Designing a minibinder for a plant oxidoreductase

How does a small protein hold on to a surface that is partly oily and partly polar? Burying hydrocarbon is favorable, but every backbone group or charge taken out of water needs a new partner. That is the problem at this site on an NADP-dependent oxidoreductase domain-containing protein from flowering plants, where helices, strands and loops meet.

The target sequence is MALGEAIQEALRLGLVASRDQVFITSKLWISDAHLDLVTPALQESLQNLQFEYLDLYLIHWPISAKPGTLVYPLVAEDLMPMDFKGVWAAMEECQRLGLTKSIGVSNFSTKKL

The 67-residue starting binder is MTALDRIAERLVAFLRRSAPRIRREGRRVERLVLRIEQLPDPEGYRVRAVLYMEVGPNYTFRSEAHP

The predicted pose of the binder on its target:
């Protein structure tokens, strides 16, 4: 049972009339925060969760981790600086492809202002 | 797979419990928001979800689900 079934249940119950009353948001995890990994990761997430698209996709943290790292707790050896321009370009491509309507950032320091 | 099933079941149950109350009060859901967060997990991929139903300026119905 995937999270898409919760949306279908809300529709069946008449709680919402259509998908446009539904706002789905998720975040890109740091191990996928690499230019070539962003789009495949979002496509896989949409397929596993059974969504056609997100309304908002956010960069989770302003840092990356070694690709394939799923282990918690995070260890310093797996962390690395983010290629923000590359990752952001990939996020924009996800938007162009219709995988998400909007993109953004999360947990970025206010000092960046 | 099993974590996604548990989260989905909890969210569906929450919706089923909330619908009669919302209807009985003559209220309407204006927006349904689903926030999904991927968390690190030593055993693999972990998902956590929070679902809100916005039913008015000062009224939301909220459920949080995790493995």
């Amino acid at each position: 049972m995937a999270l898409g079934e919760a949306i279908q249940e809300a529709l069946r119950l008449g709680l919402v009339a259509s998908r446009d009353q539904v706002f789905i948001t998720s975040k890109l995890w740091i191990s996928d925060a690499h230019l070539d990994l962003v789009t495949p990761a979002l496509q896989e997430s949409l397929q596993n969760l059974q969504f056609e698209y997100l309304d908002l996709y956010l960069i989770h943290w302003p840092i990356s981790a070694k690709p394939g790292t799923l282990v918690y707790p995070l260890v310093a050896e797996d962390l690395m600086p983010m290629d923000f321009k590359g990752v952001w370009a990939a996020m924009e491509e996800c938007q162009r492809l219709g995988l998400t309507k909007s993109i953004g950032v999360s947990n970025f320091s206010t000092k960046k202002l | 797979m099993t974590a996604l099933d548990r989260i989905a079941e909890r969210l569906v149950a929450f919706l089923r419990r909330s619908a009669p109350r919302i209807r009985r009060e003559g209220r309407r859901v204006e927006r349904l928001v689903l926030r999904i967060e991927q968390l690190p997990d030593p055993e693999g991929y972990r998902v956590r979800a929070v679902l809100y139903m916005e039913v008015g300026p000062n009224y939301t119905f909220r459920s949080e689900a995790h493995p």

The binder lays its first helix against the target's amino-terminal helix and pairs its first strand with a target strand. Each variant is made from the current lead, initially this starting design, and compared with it. All structures and effects here are computed rather than measured, and real binding may differ.

We begin with I7L, in the binder's helix, and predicted binding is unchanged. Isoleucine rests against the target's L3, and leucine does the same, as suits another hydrocarbon of equal size. Elsewhere, binder R35 slips off target T25. The current lead stays.

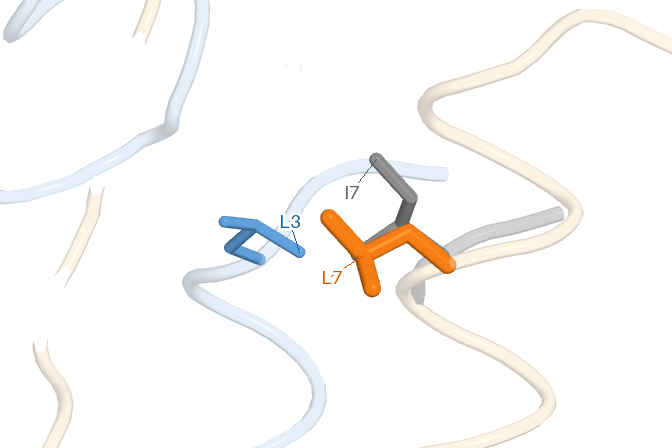
I7L beside target L3, with the old side chain in gray, the new one in orange and target residues in blue. Only one of the repeated predictions is pictured each time, with dashes for its possible hydrogen bonds; only those that persist from model to model count as bonds in the text.

Next comes A19D+V33N+D41N, which is predicted to be severely damaging and is dropped. In the current lead, helix residue A19 nestles against target L13 and L15, strand residue V33 lies on target F23, and loop residue D41 only grazes the target. The variant has no reliable placement. Putting a charge and an amide against greasy surfaces is a plausible cause, but we cannot separate the edits.

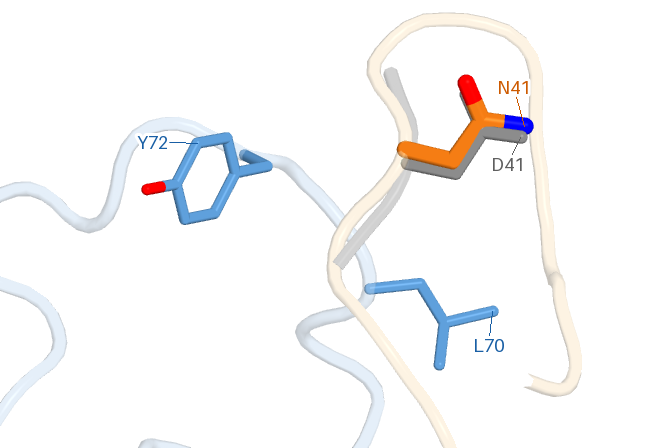
D41N near target L70 and Y72, with the variant overlaid on the earlier pose.

E37S, on the binder's strand, is predicted to be harmless. The glutamate forms a salt bridge with target K27, whereas the short serine only brushes target H60. Perhaps water solvates these charges about as well as they satisfy each other. With no gain, we keep E37.

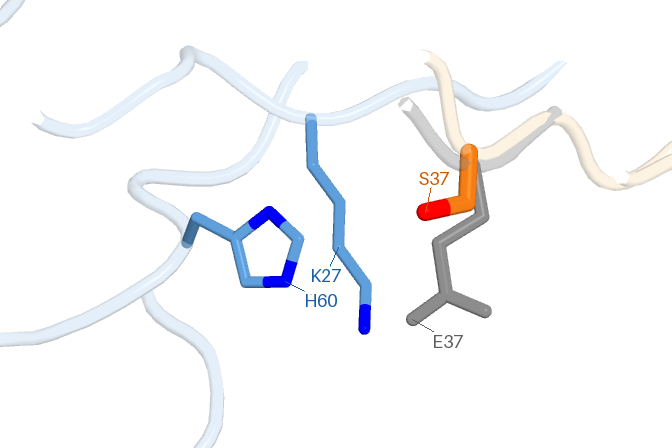
E37S with target K27 and H60.

With R23H, late in the binder's helix, predicted binding is again unchanged. Arginine hydrogen bonds to the backbone of target L13, and histidine, also a donor, preserves that bond. Binder I22 gains contact with target L15, while binder L11 and P42 lose their partners. The edit is not kept.

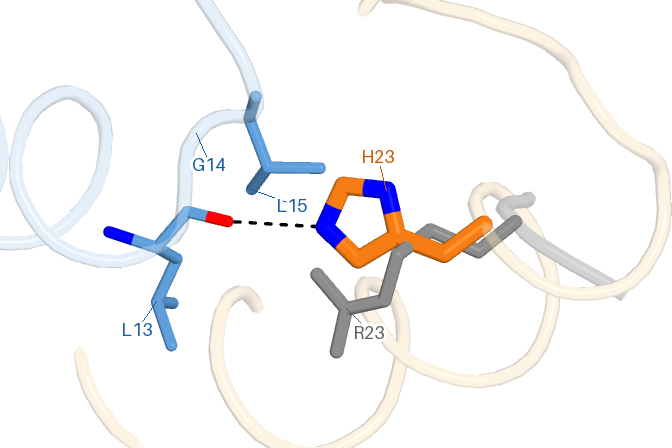
R23H beside target L13, G14 and L15.

The helix edit A8E is predicted to be tolerated. Alanine sits against target M1 and L3. Glutamate instead touches target M1, A2 and E5, and hydrogen bonds to the backbone of A2 and E5. It also brings its negative charge near that of target E5, which may cancel the benefit. Alanine stays.

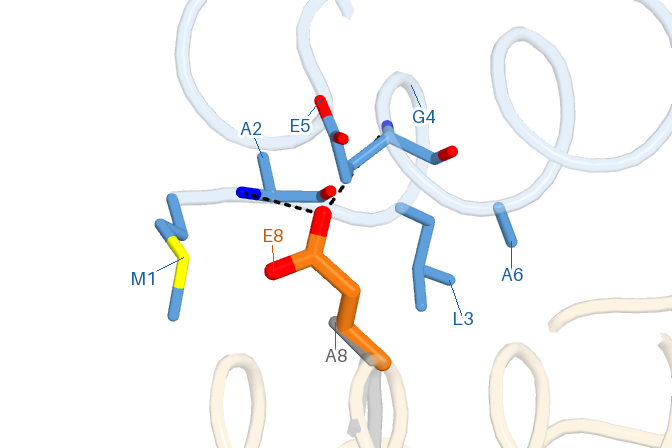
A8E against the target stretch from M1 to A6.

E30N, at the start of the binder's strand, leaves predicted binding unchanged. Both residues hydrogen bond to target Q21 through the binder's backbone, so the side chain probably matters little to this contact. The current lead stands.

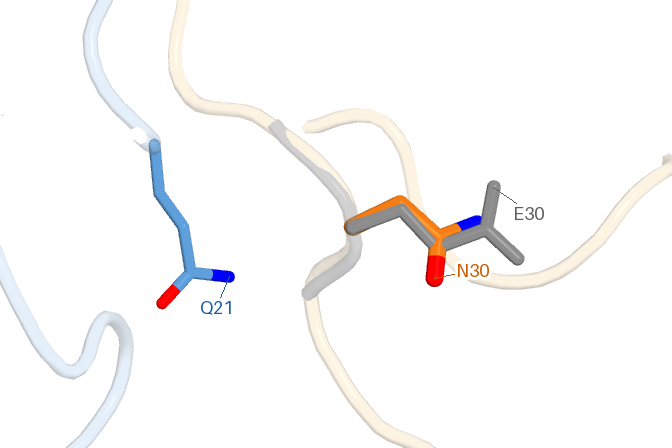
E30N next to target Q21.

Back in the helix, D5E is predicted to be harmless. Aspartate touches target M1 and hydrogen bonds to its backbone; the longer glutamate keeps the touch without the bond. That bond appears dispensable, but nothing is gained, and the variant is set aside.

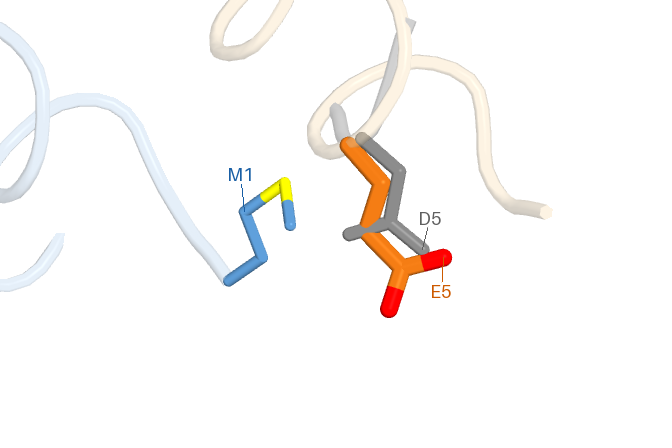
D5E beside target M1.

Now take V29E+I36S+E37Q. Predicted binding is greatly reduced, and we discard it. In the current lead, loop residue V29 covers target L15, strand residue I36 contacts target L3 and F51 amid the backbone pairing, and E37 pairs with target K27. The variant yields no trustworthy complex. Since E37S already shows the salt bridge can go, suspicion falls on replacing the hydrophobic residues, though neither is tested alone.

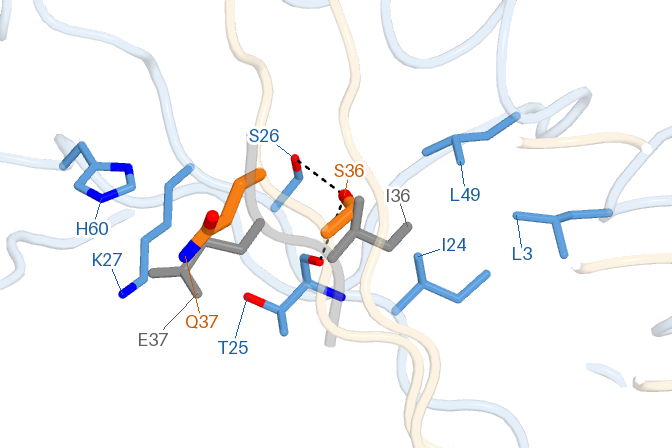
I36S and E37Q among target residues including L3, T25, K27 and H60.

P40K, in the loop after the binder's strand, is predicted to be tolerated. Proline lies against the aromatic rings of target W29 and Y72. Lysine gives those up and forms a backbone hydrogen bond with target V71, apparently an even trade. We keep proline.

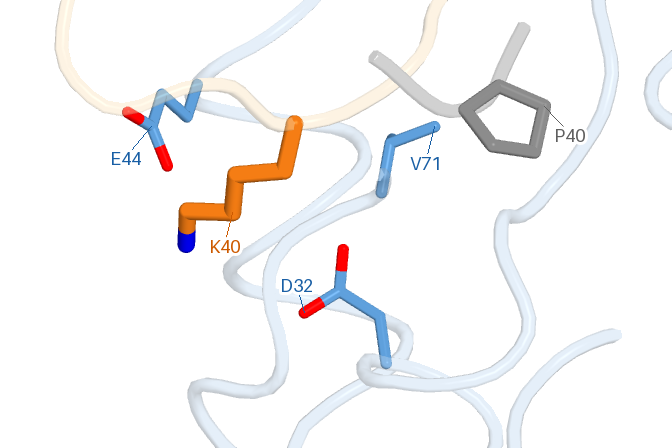
P40K with target D32, E44 and V71, the old binder overlaid on the new pose.

For L4I+R31N+P40A, predicted binding is unchanged. In the helix, isoleucine inherits leucine's contact with target L49. On the strand, asparagine gives up arginine's contact with target F23 and just skims Q21. In the loop, alanine retains target Y72 but not W29. Binder L32 meanwhile reaches target V16, so losses and gains may offset. None of these edits carries forward.

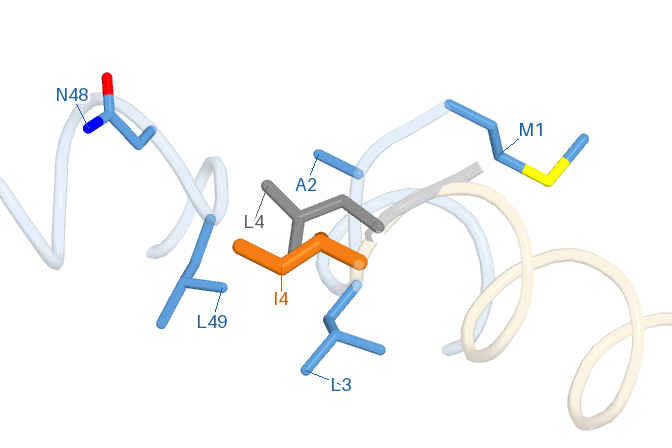
L4I near target M1, A2, L3, N48 and L49.

L34D, in the middle of the binder's strand, is predicted to be very harmful. Leucine rests on target F51 while its backbone pairs with target F23 and T25. With aspartate, no dependable binding arrangement emerges. This edit comes alone, so the position is clearly sensitive. A carboxylate probably pays heavily to leave water for this oily environment, and aspartate is also a poor strand former. Leucine stays.

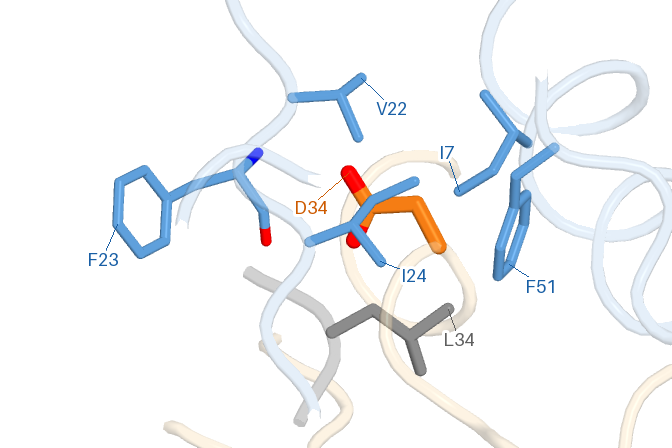
L34D near target I7, V22, F23, I24 and F51, with the variant overlaid on the earlier pose.

One residue along, R35Q is predicted to be advantageous. Arginine lies against target T25, which glutamine hardly reaches. Elsewhere, binder L4, V12 and L32 gain contacts with target N48, M1 and V16, respectively, while binder I7, L15 and R16 lose some packing. A shorter, neutral side chain may let the interface settle differently, though the local contacts do not explain the gain. This variant becomes the current lead.

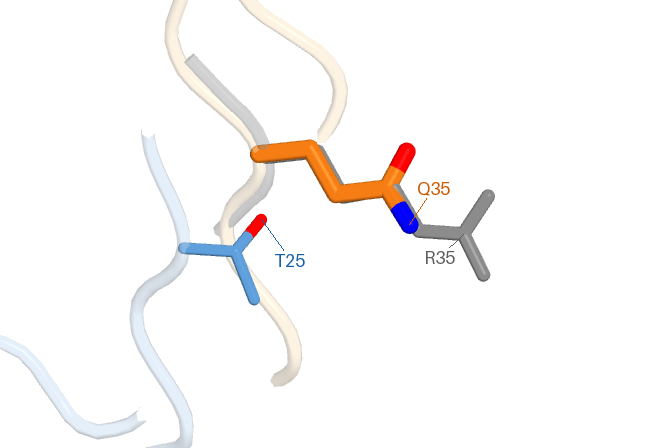
R35Q beside target T25.

On that background, the loop edit P42A is predicted to be harmless. Proline here touches target L70, and the smaller alanine makes only glancing contact. This peripheral packing seems to contribute little. The current lead is retained.

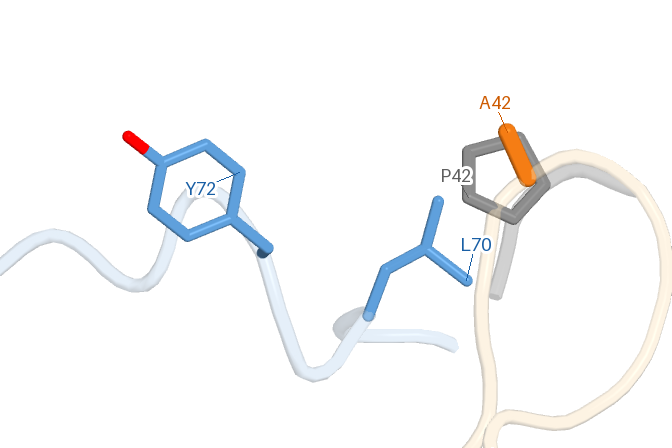
P42A with target L70 and Y72.

L32Q+E37L+L39Q, all on the binder's strand, is predicted to be severely damaging and is rejected. In the current lead, L32 contacts target V16 and V22 while pairing with the backbone of Q21 and F23. Binder E37 meets target K27 and H60, and L39 lies on target W29 and V71. The variant cannot be placed with confidence. Swapping leucines for amides plausibly spoils hydrophobic packing, but no single edit can be blamed.

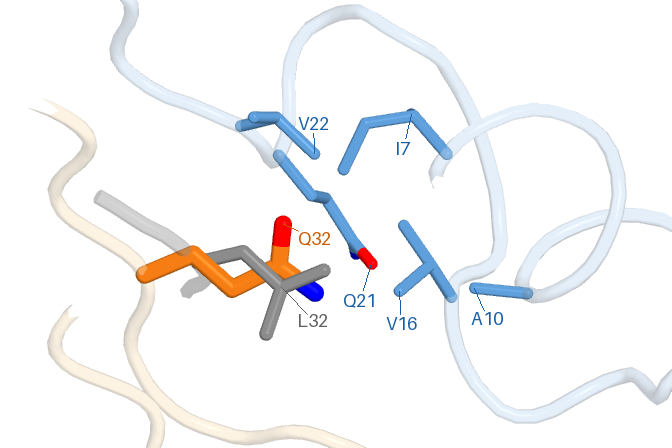
L32Q among target I7, A10, V16, Q21 and V22.

Returning to the loop with P40V, we find predicted binding reduced. Proline now touches target W29 and L70 and makes a backbone hydrogen bond with V71. Valine keeps W29 and meets Y72, but loses L70 and that bond. Its branched shape may suit the loop poorly. Lysine and alanine are tolerated here on the earlier background, so proline itself need not be essential, but it stays.

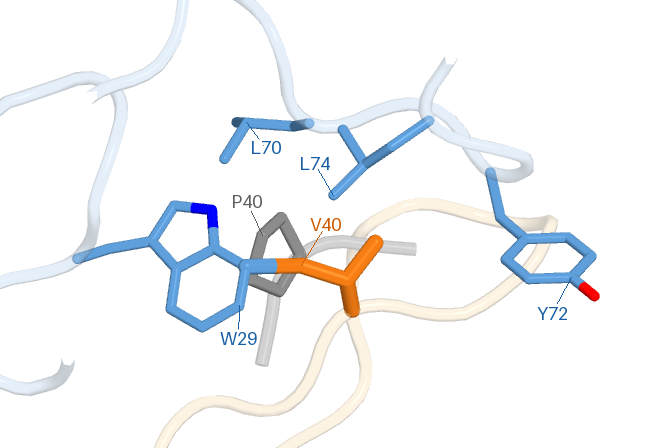
P40V with target W29, L70, Y72 and L74, the old binder overlaid on the new pose.

Q38T, near the end of the binder's strand, is predicted to be harmful. Glutamine reaches target L49, whereas threonine only grazes target W29 and H60, and contacts shuffle along the binder's helix. The shorter side chain probably cannot span the gap to L49. We keep glutamine.

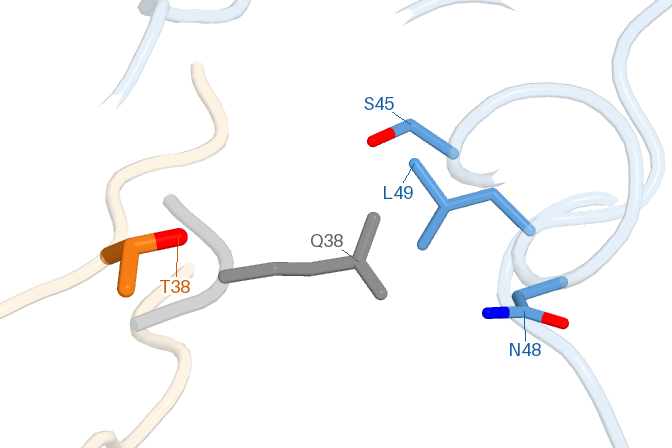
Q38T near target S45, N48 and L49.

With D5E+L15F+V55A, predicted binding is improved. In the helix, glutamate loses aspartate's hydrogen bond to target M1. The binder's L15 contacts target A10 and L15, and phenylalanine extends that coverage to target A6. Loop position 55 has no consistent target contact before or after. On the strand, binder L34 gains target I24. A larger ring filling the space over small alanines is an attractive explanation, especially as D5E alone is neutral on the earlier background, but no variant isolates it. All these edits carry forward.

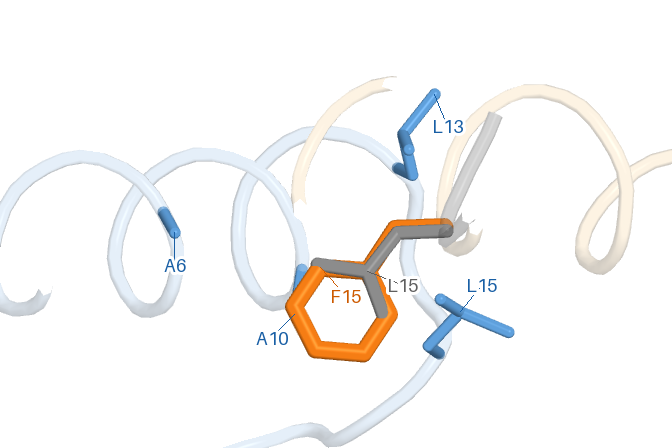
L15F against target A6, A10, L13 and L15.

That variant is the best overall, combining D5E+L15F+R35Q+V55A. Its modelled interface is confident, and predicted binding is greatly improved over the start.

Its sequence is MTALERIAERLVAFFRRSAPRIRREGRRVERLVLQIEQLPDPEGYRVRAVLYMEAGPNYTFRSEAHP

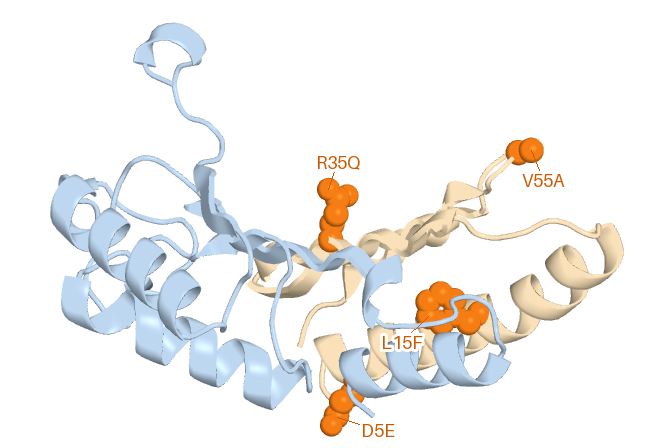
The final complex, with the target in pale blue, the binder in pale orange and side chains that differ from the start as orange spheres.

So what does this target want? The predictions favor a binder strand that pairs with the target's backbone from Q21 to S26 and carries hydrophobic side chains. The clearest case is binder L34, against target I7, I24 and F51. Binder V29, L32, V33 and I36 also look best left hydrophobic, though that evidence comes from combined edits. Glutamine is favored over arginine at binder position 35, and over threonine at 38.

On the helix, the predictions favor nonpolar cover for target A6, A10, L13 and L15, supplied by binder L11, V12, a bulky F15 and a small A19. There is more freedom at binder positions 5, 8, 23, 30, 37 and 42, where adding or removing an individual contact changes little. What the predictions advise against is valine at binder position 40 and, above all, charged or polar side chains in place of the hydrophobic ones along the paired strand.